Notes on a nanobody against an acyl carrier protein phosphodiesterase

The target is the acyl carrier protein phosphodiesterase from Thermonema, or possibly one domain of it, and the binder is a nanobody. The site poses a mixed chemical problem. Helices present acidic and basic side chains close together, and a short loop beside them offers aromatic rings and exposed backbone. A binder must therefore cover greasy surface, match charges of both signs and pair with backbone, all within one small footprint. Every structure and every outcome below is computed; none has been measured.

Target sequence: MNYLAHCVLSGEEEAVLFGNFIADSVRGKEALNYPPLILRGIRLHHAIDTYTDAHPLVRHSKSLLWATQKHYAAVIVDLVYDHFLAAQFEQWFGCSLWHYTQEVYRIVDAFASYMPPRVQRFYPYMKKQNWLYEYRRREGLQRALEGIGRRSRHANRLAVAMRDIEQHYETLQDDFSSFFPEIQRFSRQWLAYQSTQ
Starting binder sequence: QVQLVESGGGLVQPGGSLRLSCAASGFTLSKYAMSWVRQAPGEGFEWVSSILIDGSVIDGDSAKGRFTTSRDDAKNTLYLQMSNLQPEDTGVYYCATGIGRRFLKGSLSWGQGTQVTVSS

Predicted complex (target, then binder):
């Protein structure tokens, strides 16, 4: 799963959301240099990724794309799941996606002094163009896939990714819809366990 | 067409109990995440609890150990059972779509609220 999913799974602590948001840009031992609640968010991010990567439904989704995309199936499924989440956001959360994206940006801005260099480079563009909101549309998903394709020597495979996604769209959506309640429960339980430690 | 109507508030002594109801019309309550939210006099909104689509409940600090949130799908109604009420629980109680504090600003629908007053 990608940025939108990690944000919504972060519970009520703003510092945990920030830690989860930056986690991919924080290397190993560097995480220990952060305040305790930010570190908890970084650890939550990795716990979510570990759970997601092992899940049979997520593996099934990846298998649908494996023939054409190989190891890129994982990053494509991450983007597709954020697309389904964004497109169905009001059902899942009872909340306008646009308003939620603004709340995420307010939180991330409040922790700007802790922002890793890689996040400092992309975040202004994410906020200005509202990437979290644009994922709700197939055009936004396509733009995200094209961005990955430009950075990868496998650009030809990613150029056909939208066709593969559309071929399996209902099955991928069913997998997400069955998976997401499970990761919501896992994330809540994980956070509750940490608060007792 | 979407409406949320709270009821069950009132005056109660410290240590007392109340059951709040939120009747939904114009949509199926169980297809959306729902919350109880309260506002004390002169204060901002405080998230009390949420119930997710799968029926699981997340409690805010004020609800833990004292309040129970539930949903009756057949009646399309959300409940808040409050016990051991204290004067600091006084306020207007709302039901709304959304989960937790971060989703309140973007909530799709709010009820009108029901007053709870805890005093001796």

Binder residues are numbered sequentially along the chain shown, not by an antibody scheme. CDR1 contributes Tyr32, which lies against the target's Glu90 and Gln91, and Ala33, which lies against the target's Phe93. In CDR2, Asp54 forms a salt bridge with the target's Arg185, while Ser56 and Ile58 meet the target's Arg188. CDR3 does the most: Thr97 and Leu108 hold the loop at the target's Gly94, Phe103 sits among Val8, Phe89, Phe93, Cys95 and Tyr100 of the target, and Arg101 and Arg102 reach the target's Gly11 and Glu12. This design is the first parent. Each candidate changes two residues of the current parent.

The first candidate has asparagine in place of Asp54 and proline in place of Leu108. Binding of the binder after these substitutions is predicted to be far worse than that of the parent, which stays. In the parent, Asp54 holds its salt bridge to the target's Arg185, and Leu108 covers Glu90, Gly94 and Cys95 while its backbone bonds to that of Gly94. The model finds no reliable placement for the variant. Proline may contribute, since it stiffens the chain and has no backbone N-H, but the pair is not separated.

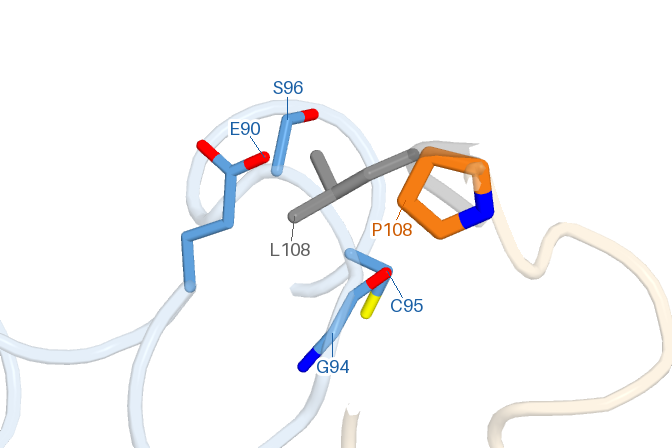
Proline in place of Leu108, with the old side chain in gray, the new one in orange and the target's Glu90, Gly94, Cys95 and Ser96 in blue. Only one of the repeated predictions is pictured each time, with dashes for its possible hydrogen bonds; the description keeps to bonds found in a majority of the models.

The next candidate has serine in place of Arg101 and glutamate in place of Phe103. All told, this variant is predicted to bind the target more strongly, and it becomes the parent. Ser101 keeps the backbone hydrogen bond to the target's Glu12 and adds one from its side chain. Glu103 still touches the target's Phe93, Cys95 and Tyr100 but gives up Val8 and Phe89, and its charge lies near that of Glu12, which is no obvious advantage. Elsewhere, the backbones of Ala33 and Ile99 now bond to those of the target's Gln91 and Phe93. These added bonds may account for the gain.

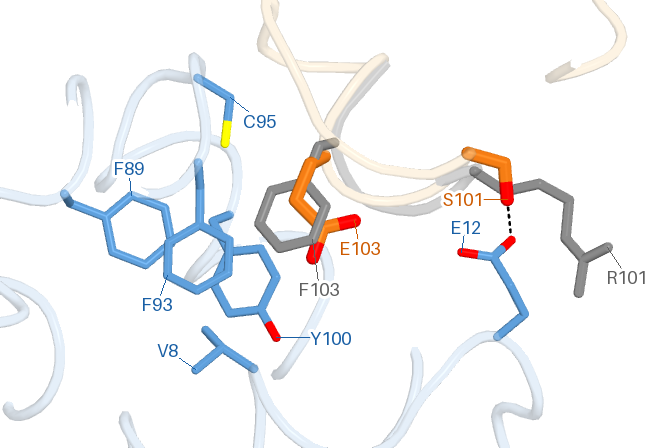
Serine in place of Arg101 and glutamate in place of Phe103, with the target's Val8, Glu12, Phe89, Phe93, Cys95 and Tyr100.

Now take phenylalanine in place of Leu52 and lysine in place of Arg102. Our model estimates that this pair greatly diminishes binding, so the parent stays. Leu52, in CDR2, makes only slight contact with the target's Gln184 and Arg188. Arg102 is busier: its side chain bonds to the backbone of the target's Gly11 and lies against Leu17, Tyr100, Glu103 and Ile107. No dependable pose emerges for the variant. Lysine keeps the positive charge but has a single side-chain nitrogen where arginine has three, so it may not replace all that Arg102 does.

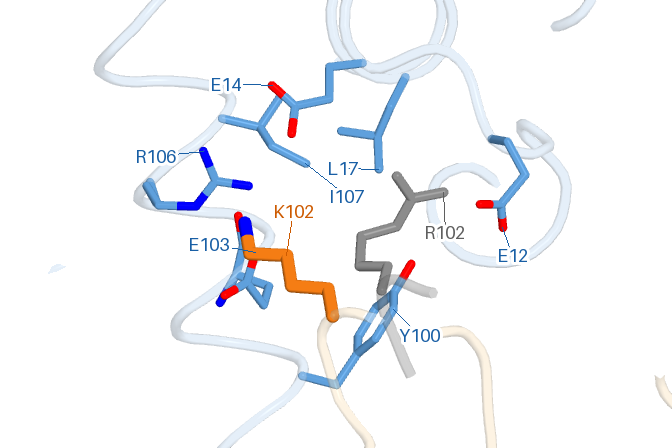
Lysine in place of Arg102, laid onto the parent's pose, with the target's Glu12, Glu14, Leu17, Tyr100, Glu103, Arg106 and Ile107.

Another candidate has glutamate in place of Thr97 and histidine in place of Arg102. The variant is thought, on the prediction, to leave this binder far less able to bind the target, and the parent is kept. Thr97 uses its side chain to bond to the backbone of the target's Gly94, and Arg102 makes the contacts just described. Neither replacement can be placed with confidence. Histidine is smaller than arginine and mostly uncharged at neutral pH, so it is probably a poor stand-in, though glutamate at 97 could be equally to blame.

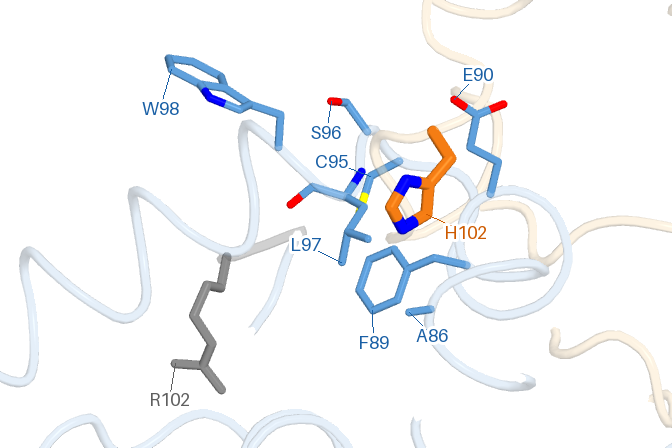
Histidine in place of Arg102, laid onto the parent's pose, with the target's Ala86, Phe89, Glu90, Cys95, Ser96, Leu97 and Trp98.

The following candidate puts tryptophan in place of Asp54 and threonine in place of Gly100. Carrying these substitutions, the binder is expected to attach to the target far less firmly, and the parent does not change. Asp54 has its salt bridge with the target's Arg185, while Gly100, in CDR3, only grazes the target's Glu12. The prediction offers no trustworthy interface for the variant. Both substitutions add bulk, which may not fit, but nothing here shows which one matters.

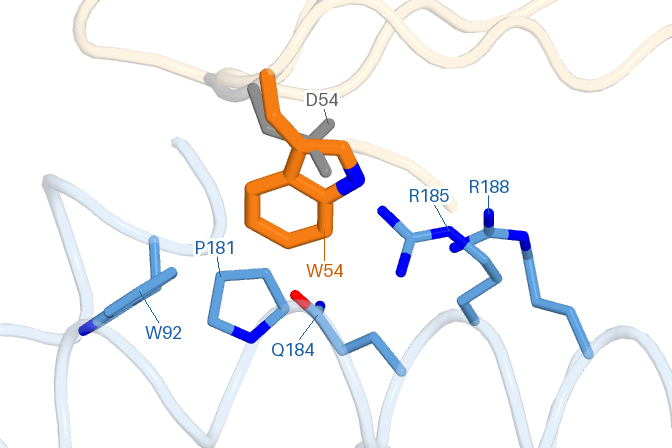
Tryptophan in place of Asp54, with the target's Trp92, Pro181, Gln184, Arg185 and Arg188.

Next come tyrosine in place of Leu52 and lysine in place of Ile58. It would seem from the model that this pair leaves affinity for the target far lower; the parent stands. Leu52 has its light contact with the target's Gln184 and Arg188, and Ile58 rests against Arg188. The variant has no well-defined pose. Lysine would bring a second positive charge up to the target's Arg188, and repulsion is a likely part of the trouble.

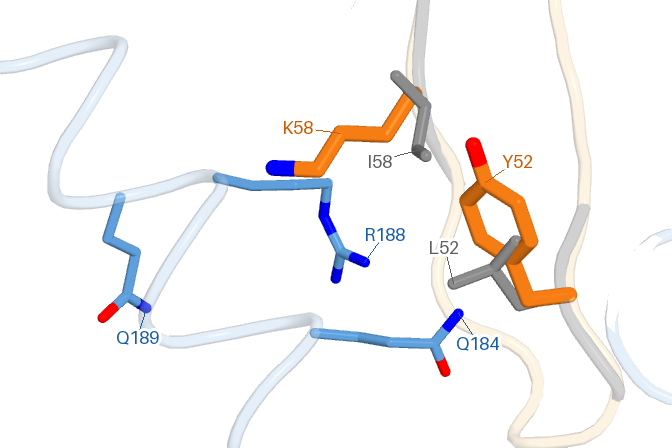
Tyrosine in place of Leu52 and lysine in place of Ile58, laid onto the parent's pose, with the target's Gln184, Arg188 and Gln189.

A further candidate has histidine in place of Asp54 and valine in place of Ile58. Binding of the binder after these substitutions is predicted to be about on par with that of the parent, which is retained. His54 loses the salt bridge to the target's Arg185 but settles against the target's Pro181. Val58 keeps its predecessor's place against Arg188, as one similar greasy side chain replacing another might. The new contact with Pro181 may offset the lost salt bridge.

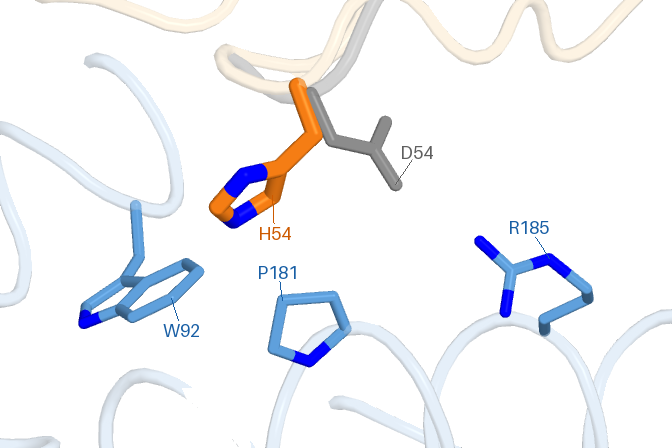
Histidine in place of Asp54, with the target's Trp92, Pro181 and Arg185.

Consider next valine in place of Tyr32 and aspartate in place of Gly100. All told, this variant is predicted to bind the target much more weakly, and the parent remains. Tyr32 spreads over the target's Glu90 and Gln91; Gly100 has only its slight contact with Glu12. The variant cannot be docked with any certainty in the model. Valine is much smaller than tyrosine and has no ring, so it probably covers Glu90 and Gln91 less well, although aspartate's share is unknown.

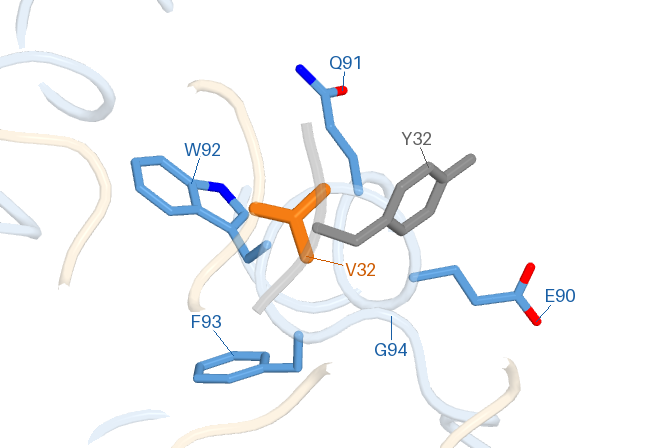
Valine in place of Tyr32, with the target's Glu90, Gln91, Trp92, Phe93 and Gly94.

The candidate after that has valine in place of Ala33 and aspartate in place of Ser56. Our model estimates that the pair strongly diminishes binding, and the parent is unchanged. Ala33 lies against the target's Phe93 while its backbone bonds to that of Gln91, and Ser56 hydrogen-bonds to Arg188. In the variant these contacts cannot be assigned reliably. A negative charge near Arg188 ought to be welcome, so the extra bulk of valine is the likelier suspect, but the two are not tested apart.

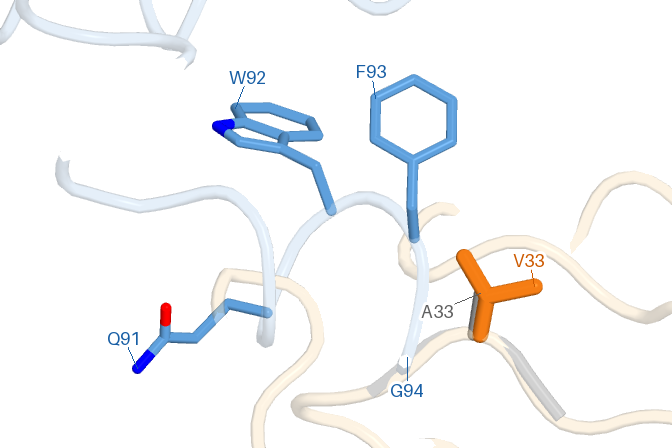
Valine in place of Ala33, laid onto the parent's pose, with the target's Gln91, Trp92, Phe93 and Gly94.

CDR1 then changes twice at once, with phenylalanine in place of Tyr32 and methionine in place of Ala33. The variant is thought, again by prediction, to leave this binder far less able to bind the target; the parent holds. The parent's Tyr32 covers Glu90 and Gln91 of the target, and Ala33 sits close to Phe93. The model does not commit to a position for either new side chain. Phenylalanine keeps the ring and loses only the hydroxyl, whereas methionine is much larger than alanine, so crowding at 33 is a reasonable guess.

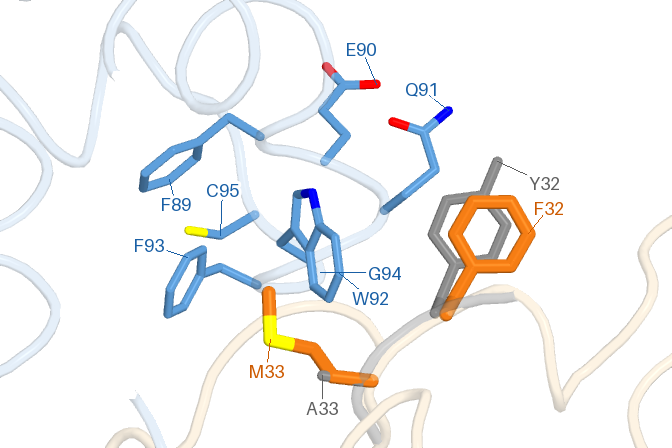
Phenylalanine in place of Tyr32 and methionine in place of Ala33, laid onto the parent's pose, with the target's Phe89, Glu90, Gln91, Trp92, Phe93, Gly94 and Cys95.

We turn to tyrosine in place of Asp54 and asparagine in place of Gly106. Carrying these substitutions, the binder is expected to attach to the target more firmly, and this design becomes the parent. Tyr54 trades the salt bridge with the target's Arg185 for contact with Trp92 and Pro181, and its side chain bonds to the backbone of Ser177. Asn106 keeps the backbone pairing with the target's Ser96 and adds contact with His99. There are losses too: Ile99 gives up its backbone bond to Phe93, and Arg102 its contacts with Tyr100 and Glu103 of the target. An aromatic side chain plausibly suits the surface of Trp92 and Pro181, but Asn106 may share the credit.

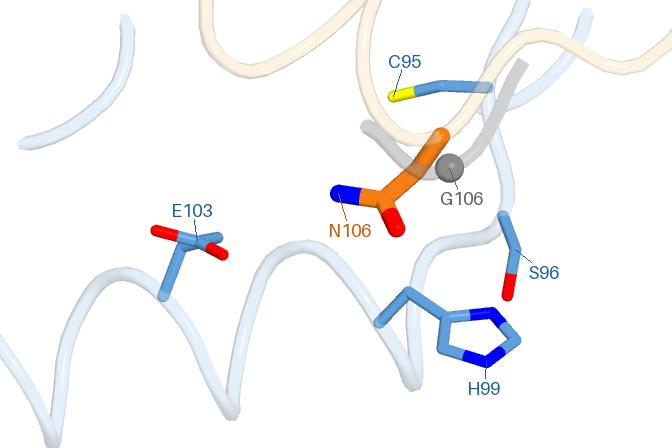
Asparagine in place of Gly106, with the target's Cys95, Ser96, His99 and Glu103.

From this parent, the next candidate has phenylalanine in place of Tyr32 and aspartate in place of Tyr54. It would seem from the prediction that the pair leaves affinity for the target far lower, so the parent is kept. Phe32 still covers the target's Glu90 and Gln91. Asp54 regains the salt bridge with Arg185 and touches Pro181, but contact with Trp92 and the bond to Ser177 are gone. The whole pose shifts: Ala33 leaves Phe93, and Asn106 loses its backbone bond to Ser96. Those losses probably outweigh the recovered salt bridge.

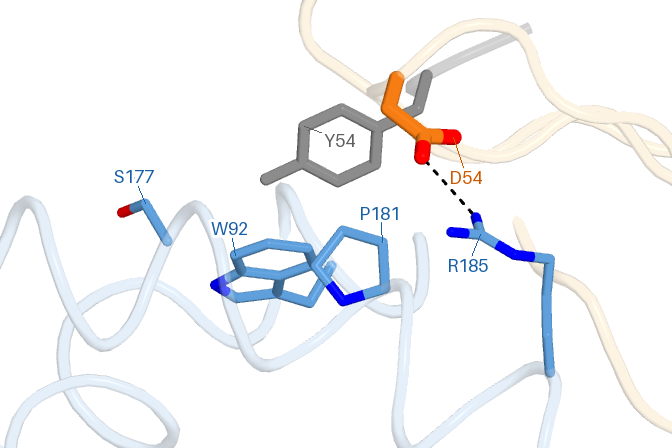
Aspartate in place of Tyr54, with the target's Trp92, Ser177, Pro181 and Arg185.

The next pair is aspartate in place of Ser56 and glutamate in place of Ser101. Binding of the binder after these substitutions is predicted to be better than that of the parent, and the variant takes over as parent. Ser56 has only a faint contact with the target's Arg185; Asp56 forms salt bridges with both Arg185 and Arg188. Glu101 gives up both hydrogen bonds to the target's Glu12 and merely brushes it. Tyr54 now also touches Gln184 and Arg185, and Arg102 gains a side-chain bond to the backbone of Glu12, while Lys105 loses contact with the target's Glu103. A negative charge facing two arginines is the most natural explanation, though Glu101 is not ruled out as a contributor.

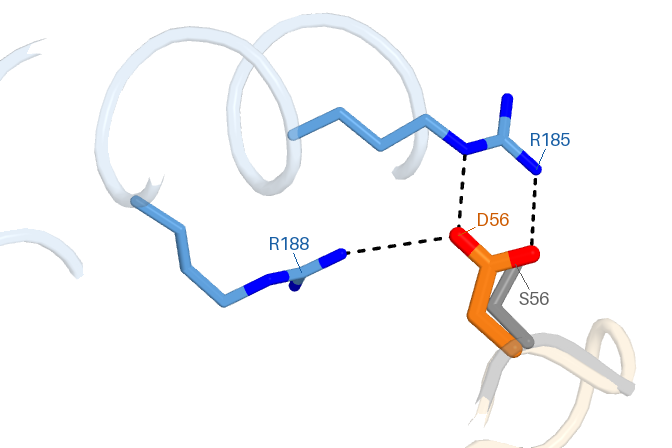
Aspartate in place of Ser56, with the target's Arg185 and Arg188.

Proline in place of Gly100 and leucine in place of Glu103 make up the following candidate. All told, this variant is predicted to bind the target more weakly, and the parent stays. Pro100 has the same slight contact with the target's Glu12 that Gly100 has. Leu103 lies against Phe93, Cys95 and Tyr100 of the target and removes the binder's negative charge near Glu12, and Glu101 gains contact with Gly11 and Glu12. On paper this looks no poorer than before, so the contacts do not explain the drop.

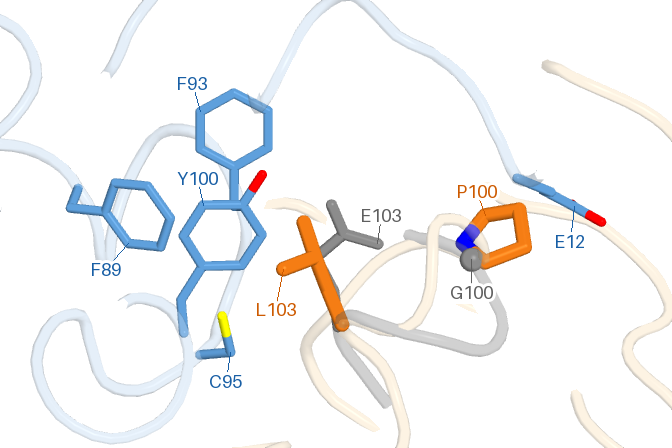
Proline in place of Gly100 and leucine in place of Glu103, with the target's Glu12, Phe89, Phe93, Cys95 and Tyr100.

In CDR2, we next see phenylalanine in place of Leu52 and aspartate in place of Tyr54. Our model estimates that these substitutions greatly diminish binding, and the parent is kept. Leu52 still makes little contact, with the target's Gln184 and Arg188. Tyr54 lies against Trp92, Pro181, Gln184 and Arg185 and hydrogen-bonds to Gln184. The variant yields no settled interface. Aspartate is small and has no ring, so it probably cannot cover the surface that Tyr54 covers, but phenylalanine at 52 may also do harm.

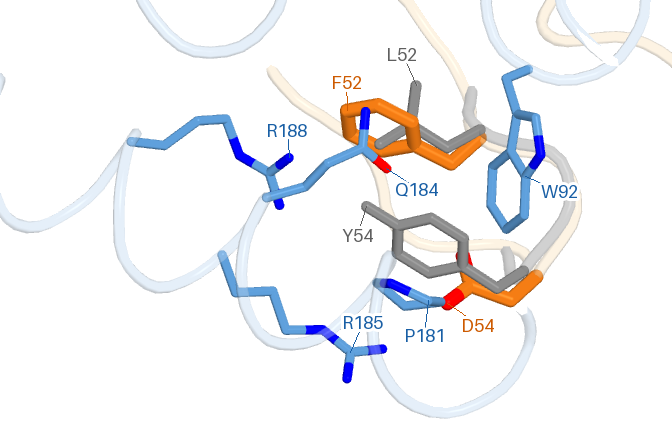
Phenylalanine in place of Leu52 and aspartate in place of Tyr54, laid onto the parent's pose, with the target's Trp92, Pro181, Gln184, Arg185 and Arg188.

Lysine in place of Gly100 and tyrosine in place of Arg102 come next. The variant is thought, by the same kind of prediction, to leave this binder less able to bind the target, and the parent remains. Lys100 gains a salt bridge with the target's Glu12. Tyr102 leaves Gly11, Glu12, Glu103 and Ile107 of the target and lies instead against Val8, Phe93, Cys95 and Tyr100, with a side-chain bond to the backbone of Val8. The binder's Glu103 also loses its contact with Phe93. The new salt bridge probably does not make up for the bonds that Arg102 had to Gly11 and Glu12.

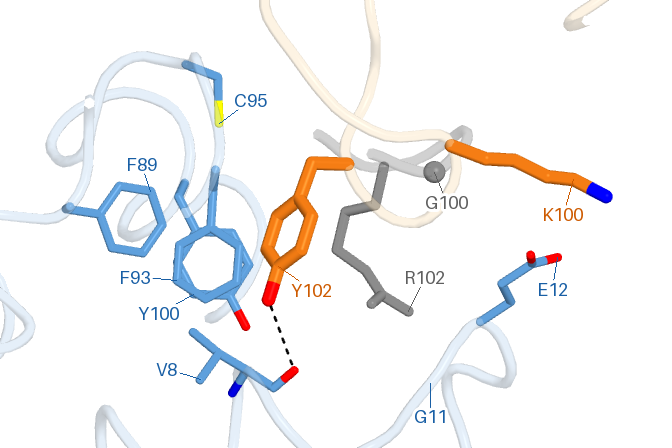
Lysine in place of Gly100 and tyrosine in place of Arg102, with the target's Val8, Gly11, Glu12, Phe89, Phe93, Cys95 and Tyr100.

Another candidate carries lysine in place of Tyr54 and tyrosine in place of Gly98. Carrying these substitutions, the binder is expected to attach to the target far less firmly, and the parent is unchanged. Tyr54 has the broad contacts already described, and Gly98 sits lightly near the target's Phe93 and Gly94. The variant's pose is too uncertain to read. Lysine would set a positive charge near the target's Arg185, which is likely unfavorable, while a large ring at 98 could do damage of its own.

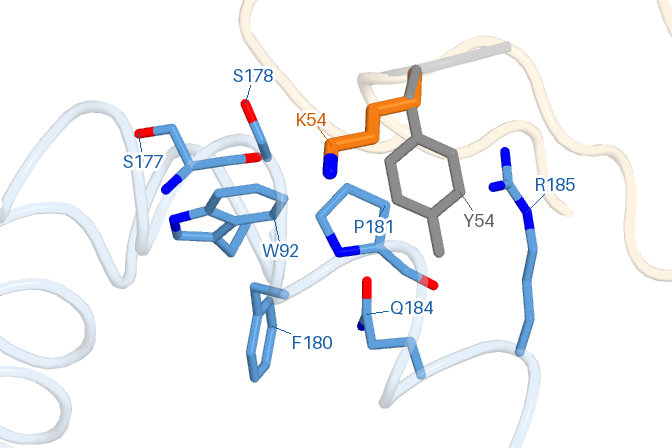
Lysine in place of Tyr54, laid onto the parent's pose, with the target's Trp92, Ser177, Ser178, Phe180, Pro181, Gln184 and Arg185.

Finally, consider methionine in place of Tyr54 and leucine in place of Asp56. It would seem from the model that the pair leaves affinity for the target far lower, and the parent stands. Tyr54 has its contacts with Trp92, Pro181, Gln184 and Arg185, and Asp56 its salt bridges with Arg185 and Arg188. The prediction gives the variant no firm position. Leucine has no charge with which to answer two arginines, a likely part of the loss, though methionine is changed at the same time.

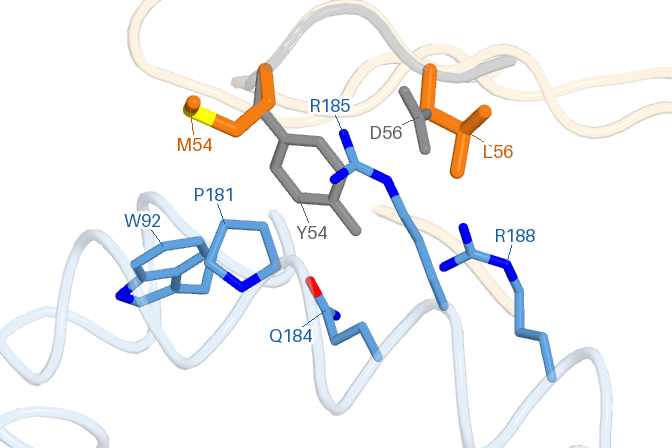
Methionine in place of Tyr54 and leucine in place of Asp56, laid onto the parent's pose, with the target's Trp92, Pro181, Gln184, Arg185 and Arg188.

The best design overall is therefore the parent that carries Tyr54, Asp56, Glu101, Glu103 and Asn106. It is predicted to bind far better than the starting binder, and its modelled interface is confident.

Final binder sequence: QVQLVESGGGLVQPGGSLRLSCAASGFTLSKYAMSWVRQAPGEGFEWVSSILIYGDVIDGDSAKGRFTTSRDDAKNTLYLQMSNLQPEDTGVYYCATGIGERELKNSLSWGQGTQVTVSS

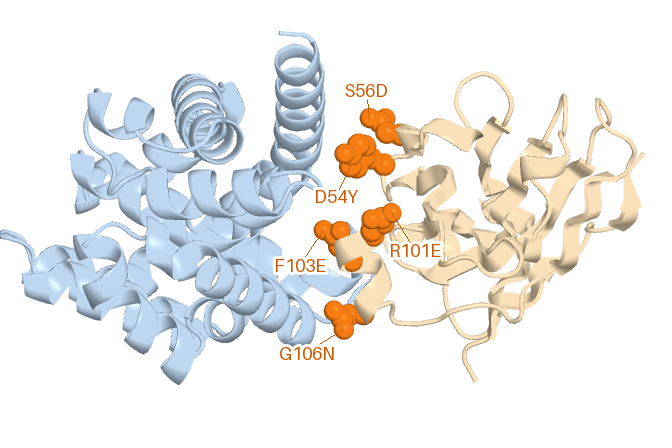
The whole final complex, with the target in pale blue, the binder in pale orange and the side chains that differ from the start as orange spheres.

What does this target want from a binder? Since every candidate changes two residues, these lessons are what the predictions favor, not proven rules. Facing the target's Trp92, Pro181 and Gln184, they favor a tyrosine at 54; histidine holds level with aspartate there in the earlier design, while tryptophan, lysine and methionine all appear in failed pairs. Facing Arg185 and Arg188, they favor an acid at 56, although aspartate there also appears in one failed pair, beside valine at 33. Position 58 wants a greasy side chain, isoleucine or valine, and not a lysine beside Arg188.

In CDR1, the predictions favor keeping Tyr32 over the target's Glu90 and Gln91, and a small alanine at 33 against Phe93. In CDR3, Arg102 appears hard to replace: lysine, histidine and tyrosine all come out worse, each alongside another change. Its side chain reaches the backbone of the target's Gly11 and Glu12. Thr97 and Leu108 anchor the loop at Gly94, and Asn106 pairs with Ser96 and touches His99. Glutamate at 103 belongs to the better designs, though its contacts do not show why. What to avoid, as far as these pairs can tell, is added bulk at 33, 52, 98 and 100, proline at 108, and positive charge brought up to the target's arginines at 54 or 58.